# Nanobody substitutions at a helix-and-loop site on a bacterial association-domain protein

A leucine in a loop near the target's C-terminus marks this site, which also spans neighboring helices and the N-terminus. The target is a Rhodospirillaceae bacterium protein containing a calcium/calmodulin-dependent protein kinase II association domain, and the binder is a nanobody. All structures and changes in binding are computed, not measured.

Target sequence: MKAVEFAANWVGVVNKKSVTQILGLYSESATLLPTFSAVPAKGHNQIETYFRKLLSRDAVAVELDDGSVSVDDISANIRATYGTYTFLYSEQGVQKSFPARFTFVLDTDKLAPIIHHHSSLIPPSP

Starting nanobody: QVQLVESGGALVQPGGSLRLSCAASGFTSEIHISRWYRQAPGKEREWVAGMNRIINSISYEDSVKGRFTISRDDARNTVYLQMNSLKPEDTAVYYCNVLSEREYWGQGTQVTVSS

In silico complex, binder last:
Amino acid sequence: MKAVEFAANWVGVVNKKSVTQILGLYSESATLLPTFSAVPAKGHNQIETYFRKLLSRDAVAVELDDGSVSVDDISANIRATYGTYTFLYSEQGVQKSFPARFTFVLDTDKLAPIIHHHSSLIPPSP
Amino acid sequence: QVQLVESGGALVQPGGSLRLSCAASGFTSEIHISRWYRQAPGKEREWVAGMNRIINSISYEDSVKGRFTISRDDARNTVYLQMNSLKPEDTAVYYCNVLSEREYWGQGTQVTVSS
């Protein structure tokens, strides 16, 4: 899989709502700085806890911003893949949307290539 | 009952080839990731090769790249490791590992590469 295609694949996997498949993308020592928590999640146990909470939300989905994805070649096996996506979920029957910026640091020599994932809300215009 | 059964381990001469099989039975959930590990006497278990079907990727440990090939037969629910150009340092017990609804291990098959 090409690094430029990874974000779309990740979005598709999250929308399947299988925590097991999501964890299959993260290395066992990966760090996640997640969109909806102030606390980093380190390793599979903490990443699992975060995603189970995220996926328990009503009508949760993620949409990739088509054309936003860029890739930096950091080294022979390390890629930084970044762009924007939008989280969607409902609260009390009202759908809310949360645009976010992401960076995946991928080790292409690993079966589960995410070694670091940063995701943060896009600030409103000043 | 979920089972993983490795087979195909043997004694071979340096430069020889073997194909290991890992037959999976009793799985009710899809196998997402398949891996081969090996453990040489007195050493820690090390990862050798893997196949991640979630992202359609295959990866190998550096010392086996170009010599070993992981593959899968979906009809037989079996993962293979084709090992070519075998070296004495490839001598180990080889273990199959899969991720389905959780992680499962096989019991291992012995590969010995010796003159």
């Amino acid at each position: 899989m090409k690094a430029v295609e990874f974000a779309a694949n990740w979005v598709g996997v999250v929308n399947k709502k299988s925590v097991t498949q999501i964890l299959g993308l993260y290395s066992e020592s990966a760090t996640l700085l997640p969109t909806f928590s102030a606390v980093p999640a380190k390793g599979h146990n903490q990443i699992e806890t975060y995603f189970r909470k995220l996926l328990s939300r009503d009508a949760v989905a993620v949409e990739l911003d088509d054309g936003s994805v860029s890739v930096d070649d950091i080294s022979a096996n390390i890629r930084a893949t970044y762009g924007t996506y939008t989280f969607l979920y409902s609260e009390q029957g009202v759908q809310k949307s949360f645009p976010a910026r992401f960076t995946f640091v991928l080790d292409t020599d690993k079966l589960a290539p995410i070694i670091h994932h940063h995701s943060s809300l896009i600030p409103p215009s000043p | 009952q979920v089972q993983l059964v490795e087979s195909g381990g043997a004694l071979v001469q340096p430069g020889g080839s073997l194909r290991l099989s890992c037959a999976a039975s009793g799985f009710t959930s899809e196998i997402h990731i398949s891996r081969w590990y090996r453990q040489a006497p007195g050493k820690e278990r090390e990862w050798v090769a893997g196949m991640n079907r979630i992202i359609n990727s295959i990866s190998y440990e550096d010392s086996v790249k170009g010599r070993f090939t992981i593959s899968r037969d979906d009809a037989r629910n079996t993962v293979y490791l084709q090992m070519n150009s075998l070296k004495p340092e490839d001598t180990a017990v080889y273990y199959c590992n899969v991720l389905s609804e959780r992680e499962y291990w096989g019991q291992g098959t012995q590969v010995t590469v010796s003159s």

Numbering is sequential along each chain and follows no antibody scheme. The loop leucine, target L111, initially contacts binder R35, N52 and S59, while binder H32, I33, I54 and L99 rest on the helical surface. Each round modifies the best design so far, called the incumbent, and is compared with it. All substitutions are in the binder.

## Round 1: I33M

I33, in CDR1, rests against target G24. The predicted effect of I33M on binding is about neutral, and the incumbent stays. M33 contacts target L111 instead of G24, so one nonpolar contact appears to be traded for another of similar value.

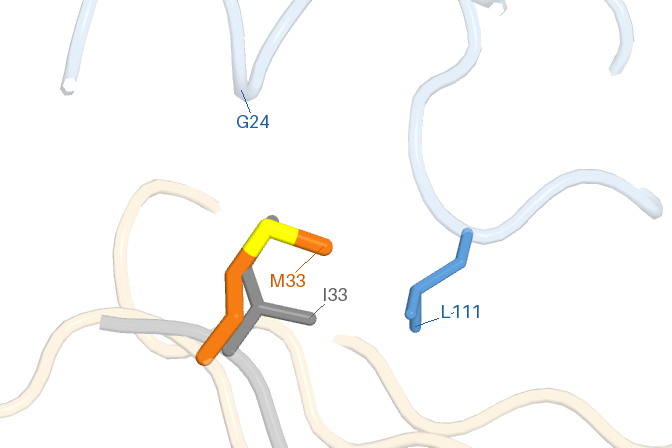
I33M near target G24 and L111, with the old side chain in gray, the new one in orange and target residues in blue. Dashes in these pictures mark polar contacts in a single prediction; the text follows the consensus of the predictions, so the two can differ.

## Round 2: G50K

G50, in CDR2, only grazes target L111. G50K is computed to bind far more weakly and is discarded. The variant has no reliable bound structure, but a long, charged side chain would plausibly crowd the leucine where glycine leaves room.

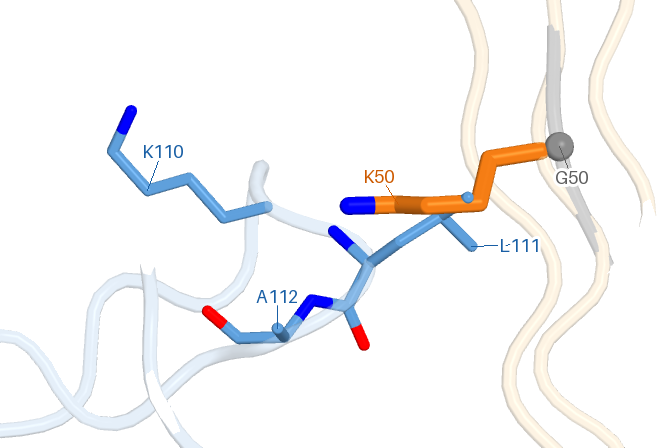
G50K laid onto the incumbent's pose, with target K110, L111 and A112.

## Round 3: I54T/N56E

In CDR2, I54 lies against target V13, Q21, G24 and L25, while N56 brushes target M1. Predicted binding by I54T/N56E trails the incumbent's by a wide margin, and neither substitution is kept. The binder cannot be placed with confidence. Threonine may cover the largely nonpolar patch less well than isoleucine, although its effect cannot be separated from that of the added charge.

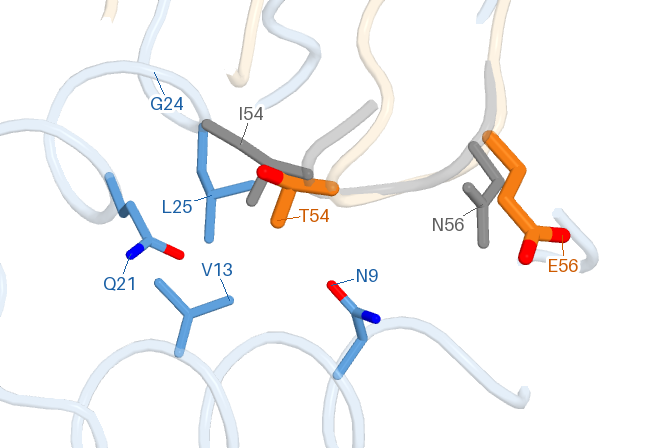
I54T/N56E with target N9, V13, Q21, G24 and L25.

## Round 4: L99R

L99, in CDR3, contacts target T20. For the L99R variant, the modelled interface binds much worse, so leucine stays. No dependable binding geometry emerges. The surface around T20 may suit a compact nonpolar group better than a long, charged one.

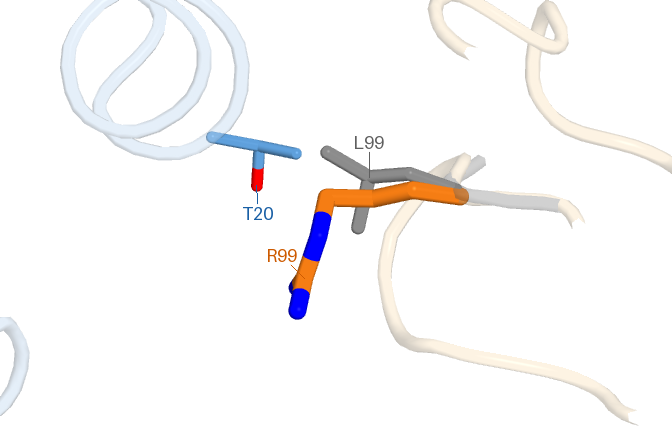
L99R laid onto the incumbent's pose, with target T20.

## Round 5: H32F/E101D

H32 in CDR1 rests on target Q21, and E101 in CDR3 has only marginal contact with target T20. The predicted effect of H32F/E101D is favorable, and this variant becomes the incumbent.

F32 keeps the Q21 contact, D101 remains peripheral, and binder I55 gains a contact with target F6. A less polar ring may sit better against the helix, but the gain belongs to the pair, since neither substitution is tested alone.

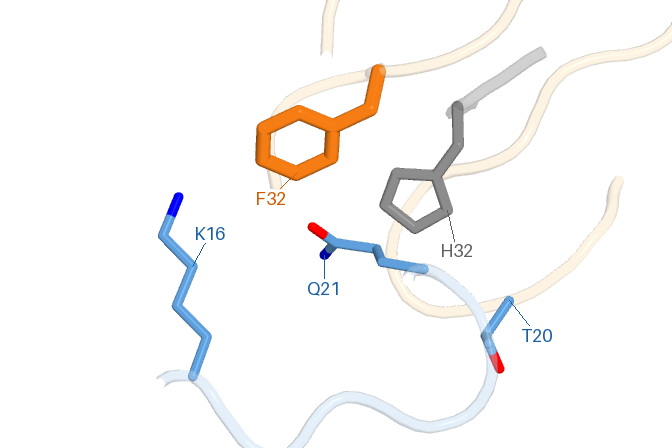
H32F with target K16, T20 and Q21.

## Round 6: I54F/D101Y

I54 now contacts target V13, Q21 and L25, and its backbone hydrogen-bonds to target N9. D101 grazes target T20. The calculation for I54F/D101Y gives far weaker binding, and the incumbent stands. The bound arrangement is uncertain. Either aromatic ring could be difficult to accommodate, and this round cannot distinguish between them.

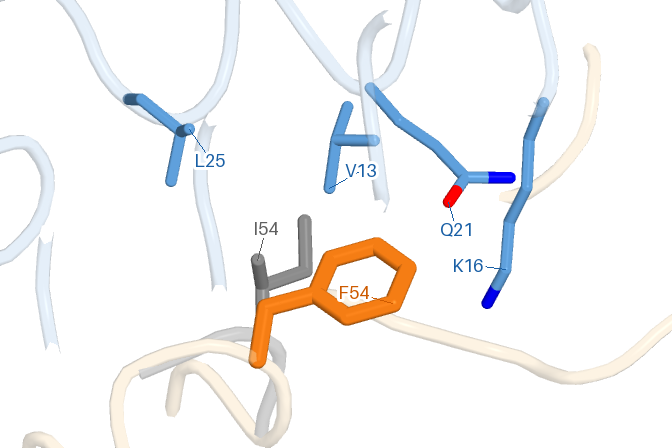
I54F laid onto the incumbent's pose, with target V13, K16, Q21 and L25.

## Round 7: G50L

G50 lies at the edge of contact with target L111. Modelled binding by G50L falls far short of the incumbent's, and glycine is retained. No trustworthy complex results. Because uncharged leucine fares as poorly as lysine did, bulk is a likelier problem than charge.

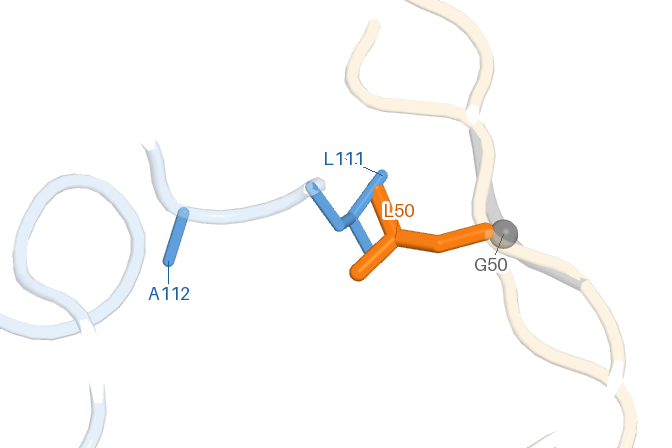
G50L laid onto the incumbent's pose, with target L111 and A112.

## Round 8: F32L/G50A

F32 contacts target Q21, and G50 skirts target L111. With F32L/G50A, the interface is predicted to bind much worse, and both substitutions are dropped. The variant's placement is unresolved. Even a methyl group may be too much at position 50, but loss of the ring at position 32 could also be responsible.

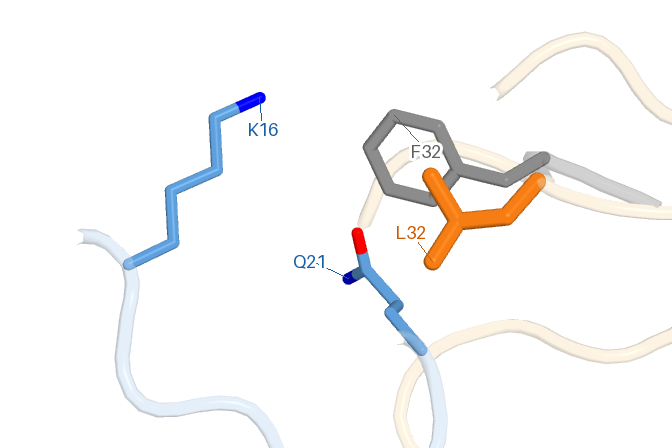
F32L laid onto the incumbent's pose, with target K16 and Q21.

## Round 9: N52L

N52, in CDR2, hydrogen-bonds to the backbone of target G24 and L111 and also lies against L111. The computed effect of N52L is detrimental, so asparagine stays.

L52 still touches L111, but its side chain cannot form hydrogen bonds. Binder I33, R35 and I54 lose contact with target G24, L111 and Q21, respectively. Binder E30 gains a salt bridge to target K16, and binder F32 and I55 reach target V13 and N9. These gains apparently do not replace the asparagine's polar link between helix and loop.

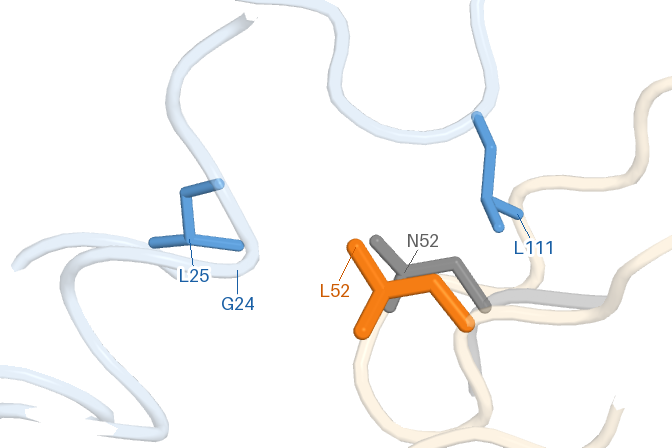
N52L with target G24, L25 and L111.

## Round 10: I54Y

I54 sits against target V13, Q21 and L25, with its backbone bonded to target N9. I54Y yields weaker computed binding and is not adopted.

Y54 keeps the N9 bond and the V13 contact but reaches target K16 in place of Q21 and L25. Binder N52 also loses its hydrogen bond to target G24. The ring probably fits this patch poorly and disturbs the neighboring part of CDR2.

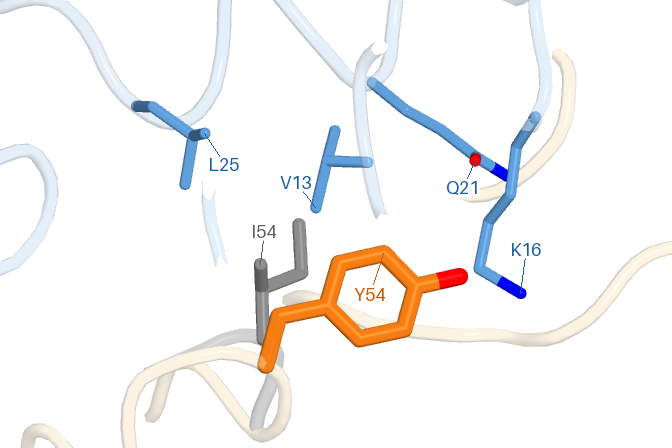
I54Y with target V13, K16, Q21 and L25.

## Round 11: D101Y

D101 makes only glancing contact with target T20. Predicted binding by D101Y lies far below the incumbent's, and aspartate remains. No bound structure is well supported, and the slight original contact does not explain so large a loss. This substitution alone could account for round 6, leaving the effect of I54F unknown.

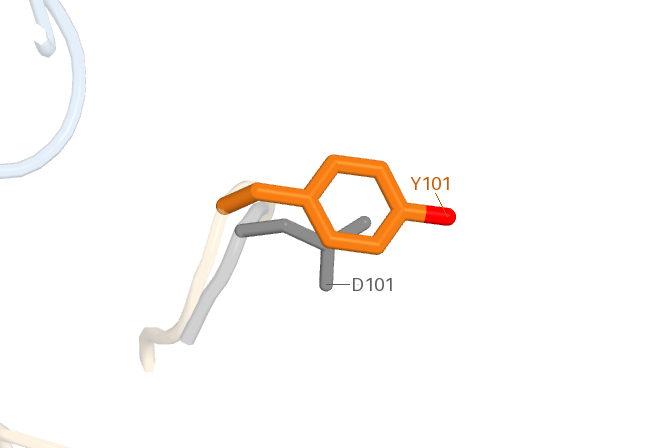
D101Y laid onto the incumbent's pose, with no target residue close enough to be drawn.

## Round 12: G50N

G50 just brushes target L111. For G50N, the interface is expected to bind much worse, and the incumbent is unchanged. The complex cannot be modelled reliably. Charged, nonpolar and neutral polar replacements now give the same result, suggesting a shortage of space or a backbone shape that needs glycine.

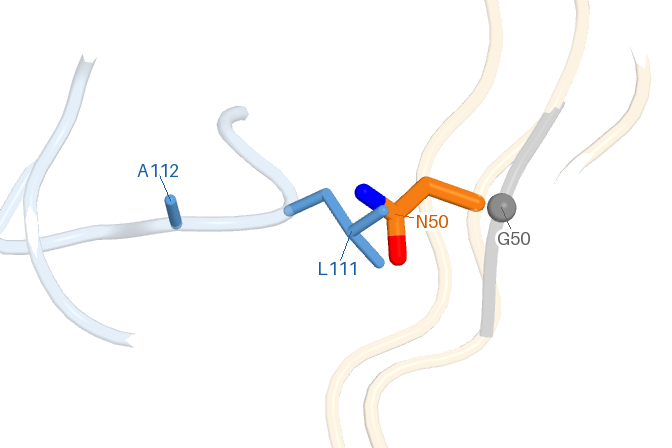
G50N laid onto the incumbent's pose, with target L111 and A112.

## Round 13: L99R

L99 rests on target T20, and L99R is now tested in the H32F/E101D background. Its predicted effect is strongly detrimental, and it is again set aside.

This time the complex can be modelled: R99 keeps the T20 contact, but binder R35 loses target L111. The added bulk or positive charge may disturb R35, a cost that would extend beyond the substituted position.

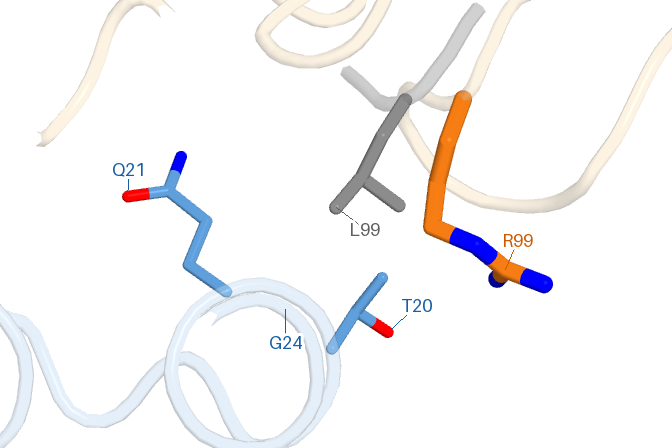
L99R with target T20, Q21 and G24.

## Round 14: S57H

S57, in CDR2, only skims target M1 and L111. S57H is computed to bind far more tightly and becomes the incumbent.

H57 lies against target M1, T108 and L111 and hydrogen-bonds to the backbone of target T108 and K110. Binder I55 adds contacts with target N9 and L25, and framework residue K65 forms a salt bridge with target D109. Histidine likely suits this space because its ring supplies both a contact surface and polar nitrogens within reach of the loop backbone.

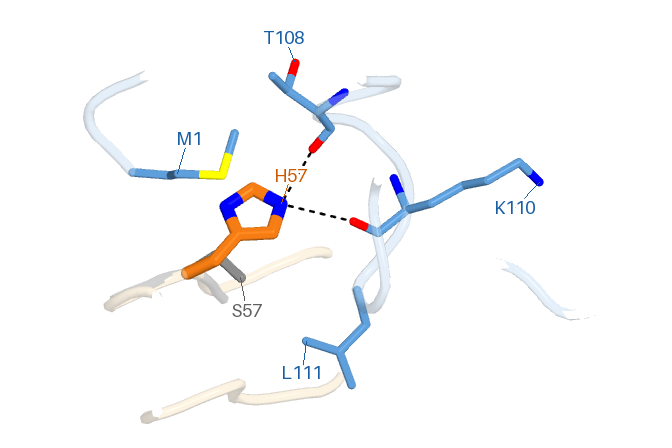
S57H with target M1, T108, K110 and L111.

## Round 15: I33M

I33 contacts target G24, and I33M is now tested with H57 present. Predicted binding by this variant surpasses that of the incumbent, which it replaces.

M33 touches both G24 and target L111, although binder L99 loses its contact with target T20. In round 1, methionine reached L111 only at the expense of G24. The intervening substitutions may position CDR1 so that the flexible side chain can span both, showing why a neutral substitution can merit retesting.

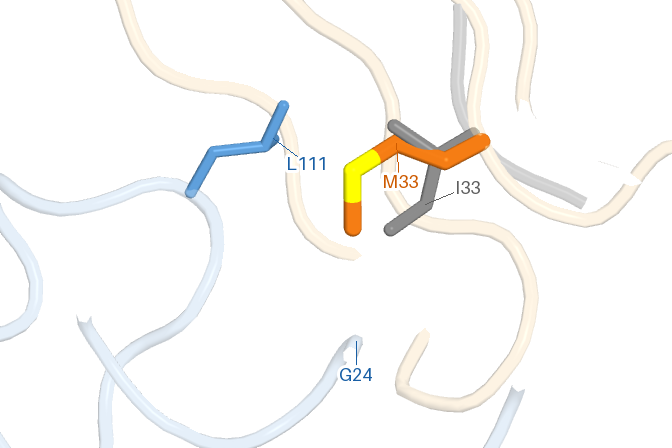
I33M with target G24 and L111.

## Round 16: N52L/H57N

N52 bonds to the backbone of target G24 and L111. H57 bonds to that of target T108 and K110 and rests on M1, T108 and L111. For N52L/H57N, the modelled interface binds much worse, and neither substitution is carried forward.

L52 only grazes target G24, L25, L111 and P113. N57 keeps the M1 contact and bonds to the backbone of K110 and L111, but lets go of T108. Binder I54 loses target Q21 and L25, binder F32 shifts from target T20 to V13 and L25, and binder W47 reaches L111. Round 9 suggests that N52L contributes to the decline; the share due to H57N is unknown.

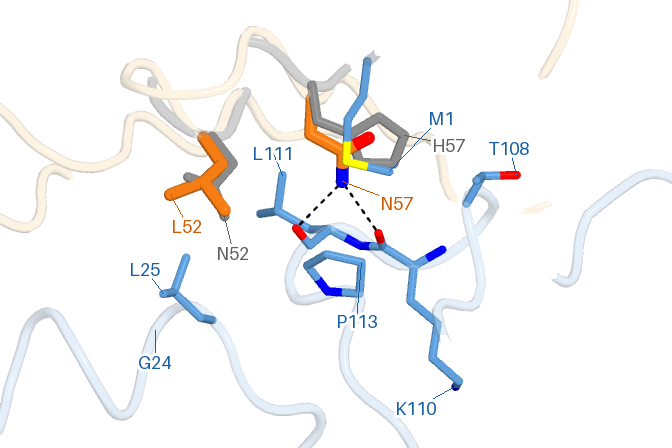
N52L/H57N with target M1, G24, L25, T108, K110, L111 and P113.

## Round 17: G50L

G50 still has minimal contact with target L111, and G50L is tested with M33 and H57 in place. The predicted effect is strongly detrimental, so glycine stays. As in round 7, no credible bound geometry is found, implying that the changes nearby do not relieve the constraint on this position.

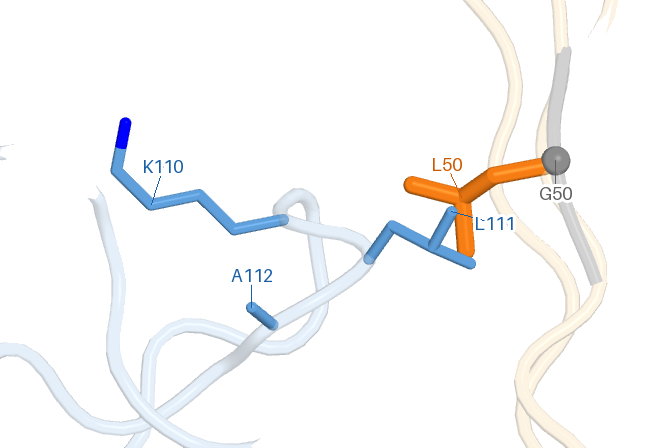
G50L laid onto the incumbent's pose, with target K110, L111 and A112.

## Round 18: N52T/N56H

N52 links the backbone of target G24 and L111, while N56 brushes target M1. Computed binding is far weaker for N52T/N56H, and the incumbent is retained.

T52 keeps the hydrogen bond to L111 but not to G24, and H56 forms a backbone-to-backbone bond with M1. Binder I54 loses target Q21 and L25, while binder F32 moves from target T20 to V13, G24 and L25. The resemblance to round 16 suggests that losing the G24 bond lets the binder shift along the helix, although neither substitution is isolated here.

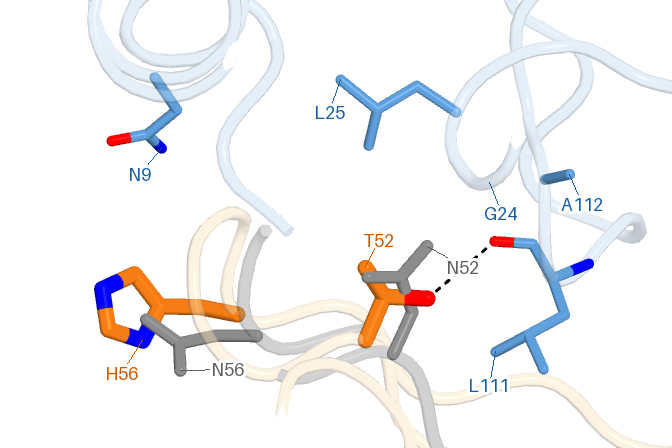
N52T/N56H with target N9, G24, L25, L111 and A112.

## The resulting design

The best design is that of round 15, carrying H32F/I33M/S57H/E101D. It is predicted to bind far better than the starting nanobody, and its interface is modelled with confidence.

Final sequence: QVQLVESGGALVQPGGSLRLSCAASGFTSEIFMSRWYRQAPGKEREWVAGMNRIINHISYEDSVKGRFTISRDDARNTVYLQMNSLKPEDTAVYYCNVLSDREYWGQGTQVTVSS

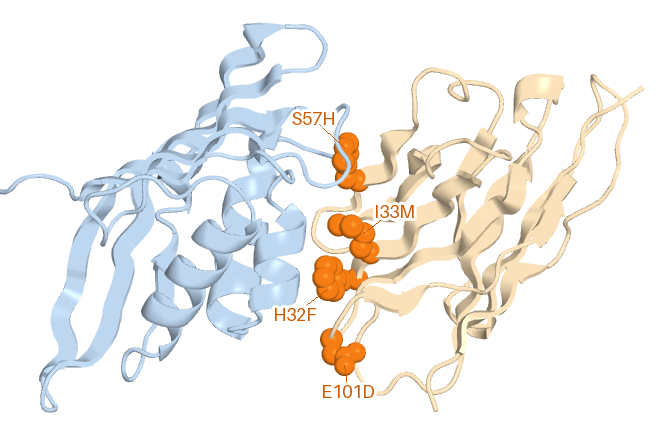
The whole final complex, with the target in pale blue, the binder in pale orange and side chains that differ from the start as orange spheres.

## What the predictions favor

At the target loop, the predictions favor surrounding L111 with side chains while hydrogen-bonding to the nearby backbone. Binder M33, R35, N52 and H57 all contact this leucine. Position 52 favors asparagine, whose amide links target G24 and L111. Position 57 favors histidine, a polar ring that reaches target T108 and K110 and gives the largest predicted gain. Binder S59 and K65 engage target D109 through a hydrogen bond and a salt bridge, though neither position is varied.

On the helical surface, the predictions favor nonpolar side chains of suitable shape. Isoleucine at binder position 54 covers target V13, Q21 and L25, and the unvaried I55 contacts target M1, F6, N9, L25 and P113. Flexible methionine at position 33 helps when it spans both G24 and L111. Phenylalanine at position 32 rests on target T20 and Q21, but its benefit is seen only together with E101D.

The substitutions to avoid are those that enlarge binder G50, remove the amide of N52, put tyrosine at position 54 or 101, or put arginine at position 99. Sparse contact alone does not signal room for improvement: positions 50, 57 and 101 all begin at the margin of contact, yet among the larger side chains tested there, only histidine at 57 improves predicted binding.